Side-chain requirements of an antibody Fv directed at putative protein P2

A site made of helices and a short loop poses a mixed chemical problem: its nonpolar side chains favor burial, whereas its polar groups need new partners once water is displaced. The target here is putative protein P2 of Acyrthosiphon pisum secondary endosymbiont phage 1. All structures and effects described are predictions, and none rests on a binding measurement.

Target sequence: MRIGIFKHLKEMNNWRKTVYKKSPIEIVQALLAQGLTQSEIEANTGIKQPSISRILTGKNKDPRISTMVALEKLYLELATNSFSTSRLNKSKAK

Starting Fv: VH: QVQLQESGPGLVKPSQTLSLTCSFSGFSLSTSGAGVGWIRQPSGKGLEWLAHIFWDDRTKYNPSLKSRLTISKDTSKNQVSLKITSVTAADTAVYFCARTTGTGPGYDSWGQGTLVTVSS VL: DIQMTQSTSSLSASVGDRVTITCRASQSINGLLNWYQQKPGKAVKLLIYWADKLESGVPSRFSGSGSGTDYTLTISSLQQEDFATYFCQQTNDYPYTFGQGTKLEIK

In silico complex, binder last:
Amino acid sequence: MRIGIFKHLKEMNNWRKTVYKKSPIEIVQALLAQGLTQSEIEANTGIKQPSISRILTGKNKDPRISTMVALEKLYLELATNSFSTSRLNKSKAK
Amino acid sequence: QVQLQESGPGLVKPSQTLSLTCSFSGFSLSTSGAGVGWIRQPSGKGLEWLAHIFWDDRTKYNPSLKSRLTISKDTSKNQVSLKITSVTAADTAVYFCARTTGTGPGYDSWGQGTLVTVSS
Amino acid sequence: DIQMTQSTSSLSASVGDRVTITCRASQSINGLLNWYQQKPGKAVKLLIYWADKLESGVPSRFSGSGSGTDYTLTISSLQQEDFATYFCQQTNDYPYTFGQGTKLEIK
Repeated sequence: MRIGIFKHLKEMNNWRKTVYKKSPIEIVQALLAQGLTQSEIEANTGIKQPSISRILTGKNKDPRISTMVALEKLYLELATNSFSTSRLNKSKAK
Repeated sequence: QVQLQESGPGLVKPSQTLSLTCSFSGFSLSTSGAGVGWIRQPSGKGLEWLAHIFWDDRTKYNPSLKSRLTISKDTSKNQVSLKITSVTAADTAVYFCARTTGTGPGYDSWGQGTLVTVSS
Repeated sequence: DIQMTQSTSSLSASVGDRVTITCRASQSINGLLNWYQQKPGKAVKLLIYWADKLESGVPSRFSGSGSGTDYTLTISSLQQEDFATYFCQQTNDYPYTFGQGTKLEIK
């Protein structure tokens, strides 16, 4: 996994800006396009729903680097089909 | 080119189980983010979202019908099925299947719909 | 469930007119709003996704806007082929509810 070659959050963030070119809003939108709700994003990243909503609505244009790394990691896990099905099925069990 | 087509029984008696099949081409449910949903429209009325199944076997159901609905897929046949148990006249509608992609947010390709009438 | 309300069930307009169709959500949907066009005998067509993003192949006369609970679809210069019923749909939370539809009739 390409993410595994980065040693520091700063290096990963620079690579992300150069290679992916996704804004904070676009990363959240990409996760939602995979069928996740904001509640499911929180469950898989620890990022609280109000923080996700502020990114999505443009009220937080500059989230913490750790937040962006967590969101991008989740997106890449889904895109490479490495994401655990049991984690995604929590909403049905409720 | 993406195509979806619904097939169903046309006429179903009350209390029976309605079985619908969506057959599609031009995409695969093995692709990350891909999904197929079912939407229905009673005559002269709006659209009602019923259920959705994703490439990774996640399912989502409309809670108002959840106990009556089962969605399933056969990825090798490019088919998605919906069953609705204990049907009544309120289930008379045109039934659509439609797809989502992991890069697009809405139902970007729809079938033409199939009419199901529940009548004694 | 999030209720989606299209307050106008039907409207009439002439070719060339600017047309605006509205949609209101019962709670904030964070811009996660799609617009669809339905014509008799035709497959439903996605026009706009996430409030203001134009779907590929859709004419530029269609546009969307809005935030929070209030959203609009605008057709800047109505064409004869735009006679149809238009639905909004929210994708903020399951179930992915639709508005009741607005039928656009061309004079």

Binder residues carry the prefix H: (heavy chain) or L: (light chain), and target residues carry none. Numbering is sequential along each chain. Each variant is built on, and compared with, the best design so far, termed the template.

(1) With L:Trp50Leu in place, the binder is predicted to underperform the template. In CDR-L2, the indole lies against target Gln29 and Ala33, whereas leucine meets Gln29 and Leu56. The hydrogen bond from L:Asn30 to Ser53 disappears, as does the contact between L:Leu32 and target Leu32. New heavy-chain bonds to Gln34 apparently fail to compensate, suggesting that the large ring helps seat the light chain.

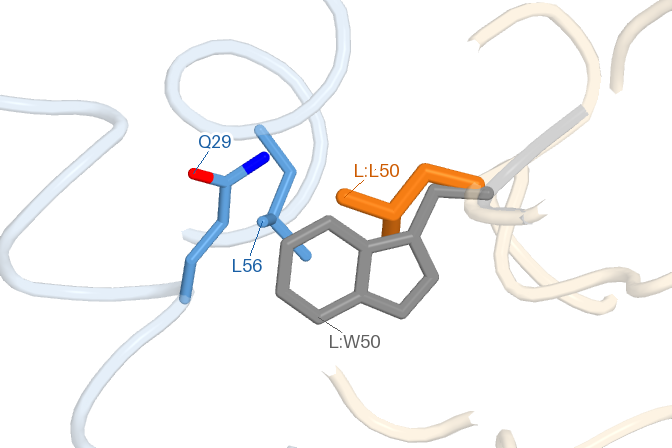
L:Trp50Leu near target Gln29 and Leu56, with the old binder superposed on the new pose (old side chain gray, new orange, target residues blue). Only one of the repeated predictions is pictured each time, with dashes for its possible hydrogen bonds; only those that persist from model to model count as bonds in the text.

(2) If the binder takes on H:Trp55Thr + H:Arg58His + L:Trp50Leu, its predicted engagement is severely impaired. In the template's CDR-H2, H:Trp55 contacts Leu78 and Asn81, while H:Arg58 bonds to the Gln34 backbone and rests on Leu88. The variant cannot be placed reliably. Shorter side chains may fail to reach these partners, but the individual effects are unresolved.

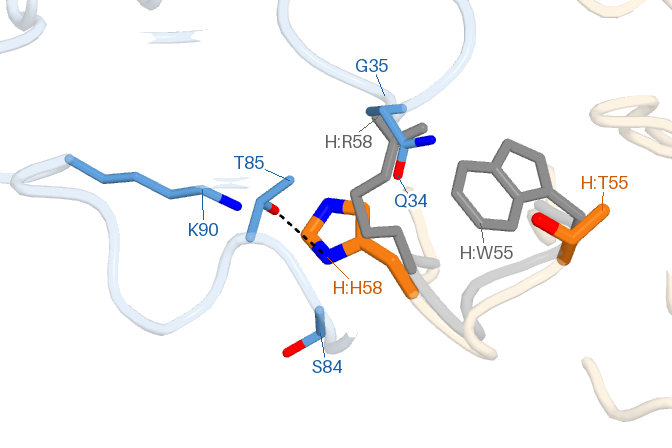
H:Trp55Thr + H:Arg58His with target Gln34, Gly35 and Thr85, the old binder superposed on the new pose.

(3) For the H:Ser32Phe variant, we expect stronger binding than the template's. This CDR-H1 serine bonds to the Leu78 backbone and touches Ala79; phenylalanine gives up the bond but covers Gln34, Tyr75, Leu78 and Ala79. Burial of this largely nonpolar patch plausibly supplies the gain, at least in this background. The variant becomes the template.

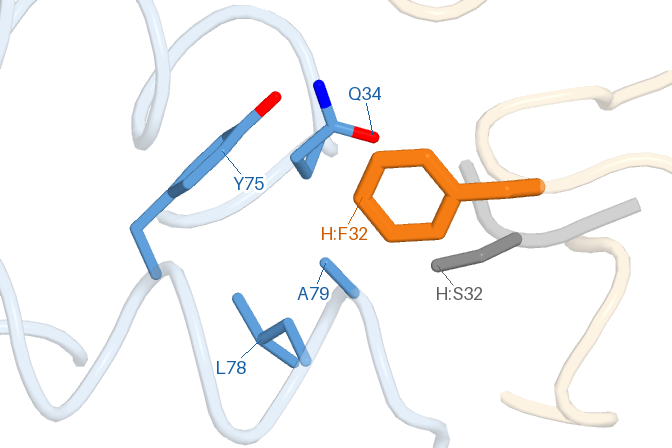
H:Ser32Phe with target Gln34, Tyr75, Leu78 and Ala79.

(4) The replacements H:Thr59Asp + H:Thr103Met + L:Tyr94Ser bring a large predicted loss in complex formation. In the template, the H:Thr59 backbone bonds to Asn89, H:Thr103 grazes Ala33, and L:Tyr94 of CDR-L3 bonds to the Gly35 backbone while contacting Thr37. Serine is probably too short to do likewise, although no dependable structure emerges to test this.

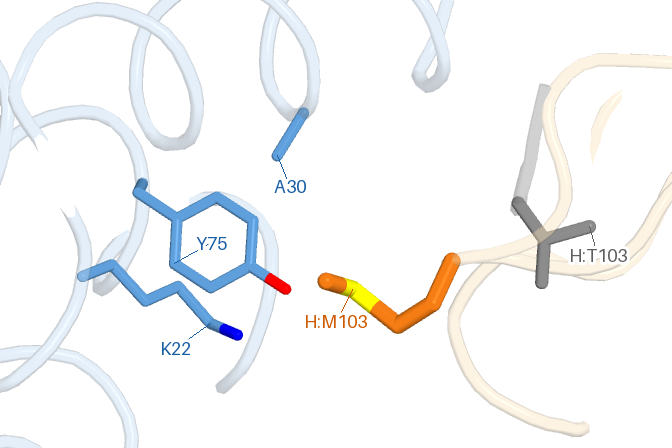
H:Thr103Met with target Lys22, Ala30 and Tyr75.

(5) In the H:Arg58Leu + H:Tyr61Asp variant, the modelled interaction is greatly weakened, and its geometry is uncertain. Leucine cannot reproduce the arginine's hydrogen bond to the Gln34 backbone, and aspartate removes the ring that lies against Lys92. Either CDR-H2 change could be responsible.

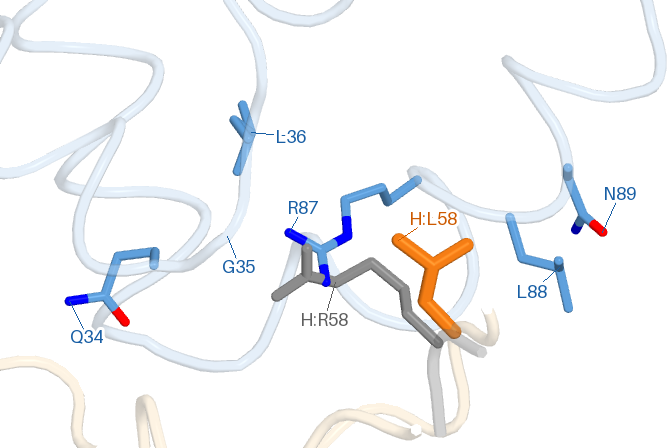
H:Arg58Leu with target Gln34, Gly35, Leu88 and Asn89.

(6) With H:Thr103Glu + L:Asn30Asp in place, the binder is predicted to outbind the template. The pose shifts, and the CDR-L1 aspartate keeps the Ser53 bond and Thr57 contact, leaves Leu56 and adds a hydrogen bond to Gln38. H:Phe32 also reaches Ser82, while the CDR-H3 glutamate has no persistent partner. A carboxylate may suit the two neighboring donors, but neither replacement is tested alone. Both are carried forward.

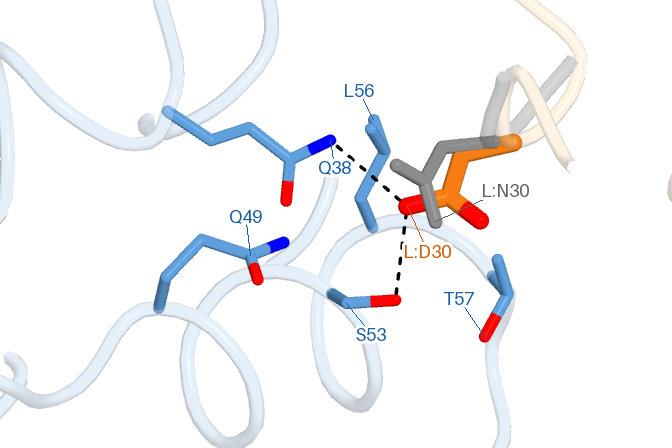
L:Asn30Asp with target Gln38, Ser53 and Thr57.

(7) If the binder takes on H:Phe32Asn, its engagement is expected to be roughly preserved. The ring's broad packing gives way to a hydrogen bond with the Ala79 backbone, and H:Gly102 loses its bond to Gln34. New backbone bonds from H:Ser30 and H:Trp55 to Arg87 may offset these losses. The template keeps phenylalanine.

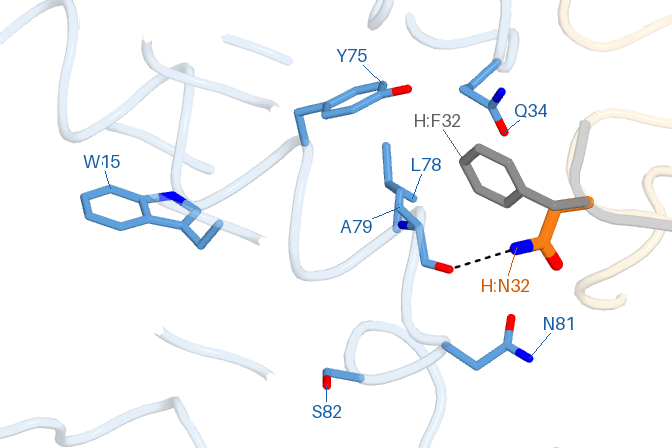
H:Phe32Asn with target Gln34, Tyr75, Leu78 and Ala79.

(8) For the H:Gly104Ser + H:Gly106Ala + L:Gly31Leu variant, we expect slightly stronger binding. In CDR-H3, H:Ser104 only brushes Ala33, as glycine does, and H:Ala106 likewise remains without a stable contact. L:Leu31 gains marginal contact with Leu56 and Thr57. As the pose shifts, L:Trp50 moves from Ala33 to target Leu32, and H:Phe32 leaves Ser82. Replacing glycines may restrain the loops, though the contacts offer no clear explanation. This variant becomes the template.

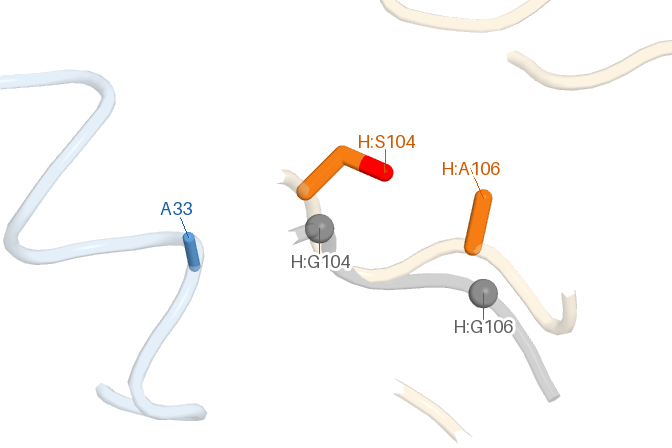
H:Gly104Ser + H:Gly106Ala with target Ala33.

(9) For H:Gly102Tyr + L:Asp30Asn + L:Trp50Leu, the computed consequence is a large loss in complex formation. No trustworthy pose is found. The variant removes the carboxylate that bonds to Gln38 and Ser53 and repeats a tryptophan replacement already unfavorable alone. Tyrosine may also crowd the spot where the H:Gly102 backbone bonds to Gln34.

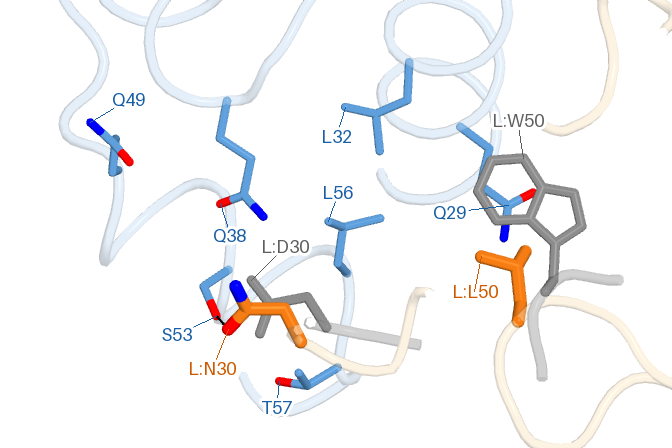
L:Asp30Asn + L:Trp50Leu with target Gln29, Leu32, Gln38 and Ser53.

(10) In the H:Glu103Leu + L:Leu32Ala + L:Asp52Ser variant, the predicted interaction is weakened. Alanine in CDR-L1 no longer reaches target Leu32, whereas H:Leu103 skims Ala33 as glutamate does, and neither L:Asp52 nor its replacement has a lasting partner. Lost nonpolar packing is thus a plausible cause, although two negative charges also disappear. New bonds from the H:Asp56 backbone to Thr85 and Asn89 do not rescue the variant.

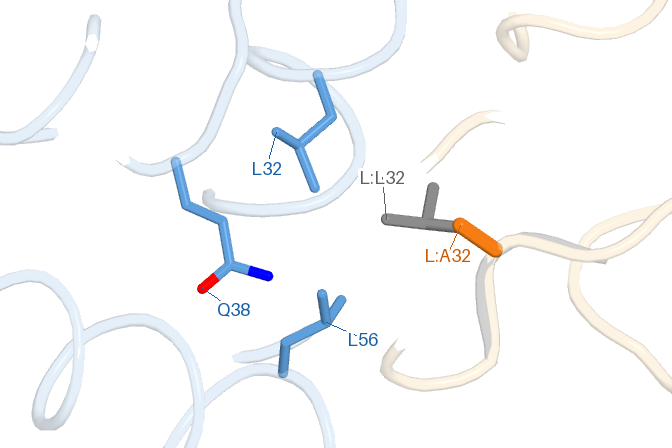
L:Leu32Ala with target Leu32, Gln38 and Leu56.

(11) With H:Phe54His + L:Leu32Phe + L:Tyr94His in place, the binder is predicted to fall far short of the template. H:Phe54 and L:Tyr94 normally meet the target between Gln34 and Thr37. Smaller, more polar imidazoles may cover this stretch poorly, and phenylalanine may crowd target Leu32, but the modelled complex is too uncertain to tell.

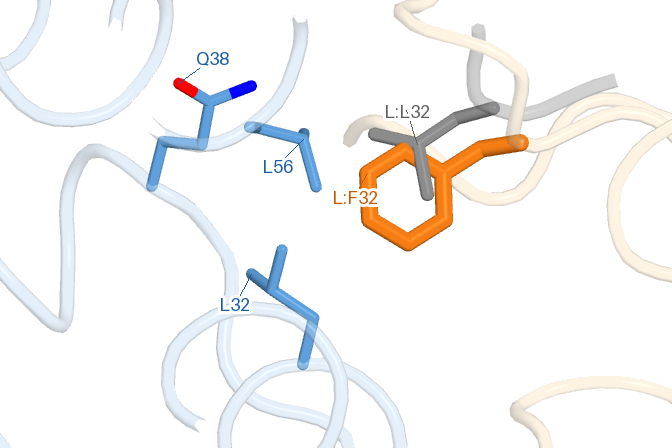
L:Leu32Phe with target Leu32, Gln38 and Leu56.

(12) If the binder takes on the reversion H:Phe32Ser, its predicted engagement is about the same. Serine makes only glancing contact with Gln34, Leu78 and Ala79, and the H:Gly102 bond is lost, but H:Trp55 now bonds to Gln34 and H:Lys60 to Ser91. The ring's earlier advantage therefore seems to depend on its background. The template is unchanged.

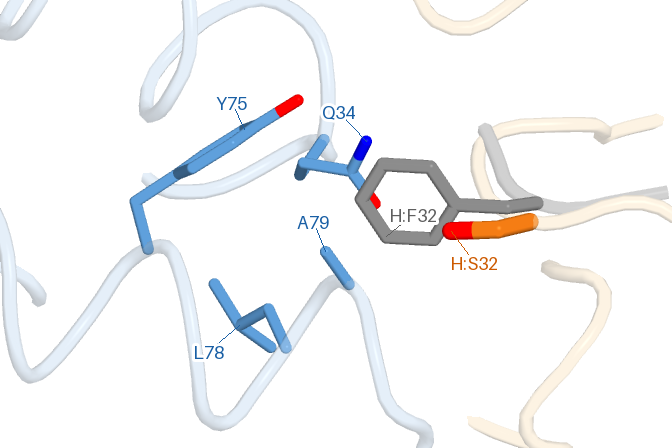
H:Phe32Ser with target Gln34, Tyr75, Leu78 and Ala79.

(13) For the H:Thr59Lys + L:Leu32Thr + L:Tyr96Arg variant, we expect binding on par with the template's. Threonine loosens the packing against target Leu32, lysine gives up a faint contact with Lys92, and arginine, like tyrosine, only grazes the target near Gly35. Bonds from H:Ser30 to Ser86, Arg87 and Lys90 may balance both the looser packing and the loss of the H:Gly102 bond. These replacements are not retained.

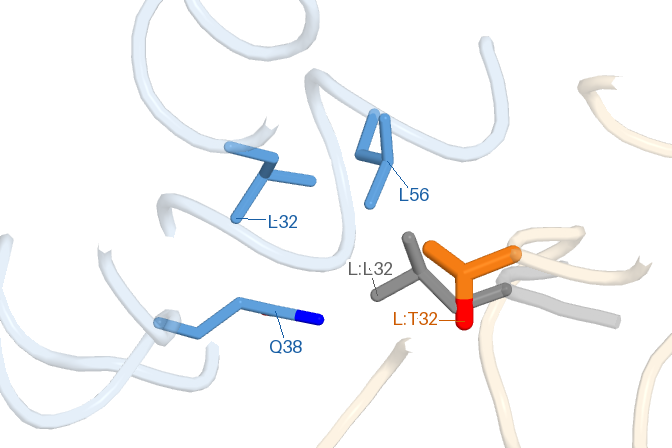
L:Leu32Thr with target Leu32, Gln38 and Leu56.

(14) In the L:Leu31Ile variant, the computed interaction is weakened. The faint contacts with Leu56 and Thr57 vanish, and L:Trp50 separates from target Leu32, although CDR-H2 gains contacts with Ser84 and Asn89. Since the two residues are isomers, branching nearer the backbone may be what unsettles the light chain.

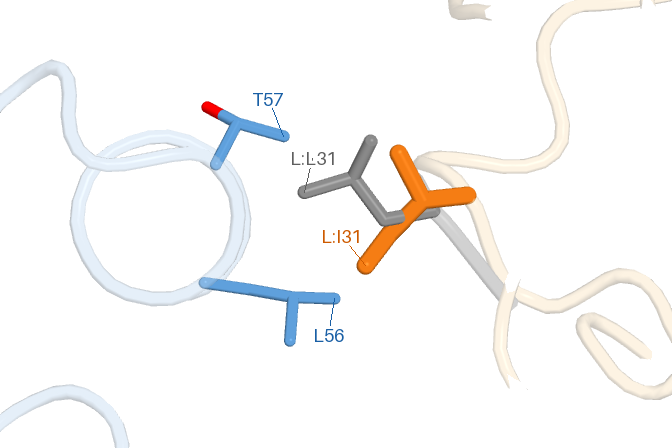
L:Leu31Ile with target Leu56 and Thr57.

The best design overall is variant 8, which is predicted to bind far better than the starting Fv. It carries H:Ser32Phe + H:Thr103Glu + H:Gly104Ser + H:Gly106Ala + L:Asn30Asp + L:Gly31Leu.

Final Fv: VH: QVQLQESGPGLVKPSQTLSLTCSFSGFSLSTFGAGVGWIRQPSGKGLEWLAHIFWDDRTKYNPSLKSRLTISKDTSKNQVSLKITSVTAADTAVYFCARTTGESPAYDSWGQGTLVTVSS VL: DIQMTQSTSSLSASVGDRVTITCRASQSIDLLLNWYQQKPGKAVKLLIYWADKLESGVPSRFSGSGSGTDYTLTISSLQQEDFATYFCQQTNDYPYTFGQGTKLEIK

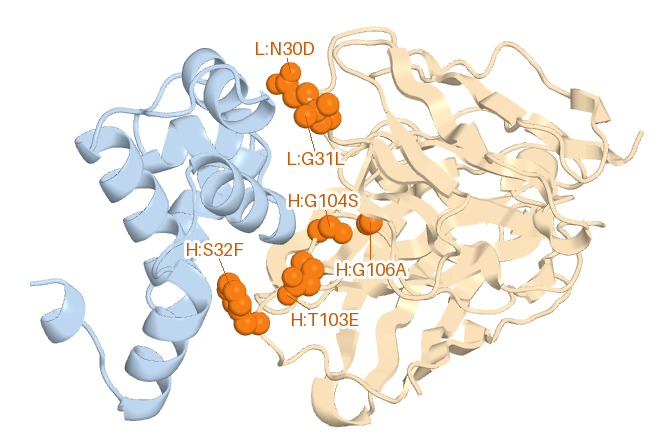
The final complex, with the target pale blue, the binder pale orange and side chains that differ from the start as orange spheres.

The predictions favor a binder that surrounds target Gln34 to Thr37 with aromatic side chains (H:Phe54, H:Trp55 and L:Tyr94) and hydrogen-bonds to its backbone through H:Arg58 and L:Tyr94. Nearby, H:Lys60 forms a salt bridge with Glu40 and L:Asn92 bonds to Gln38, although neither is varied. In the light chain, the models favor an acceptor for Gln38 and Ser53 (L:Asp30), a large ring over Gln29 and target Leu32 (L:Trp50), and a medium-sized side chain such as L:Leu32. H:Phe32 covers the patch around Tyr75 and Leu78, but small polar residues match it in later templates.

The predictions directly disfavor L:Trp50Leu and L:Leu31Ile. Variants that shorten H:Arg58, replace the aromatic residues around the target loop or enlarge H:Gly102 fare worst, though each carries several replacements, so those cautions apply most firmly to the combinations tested.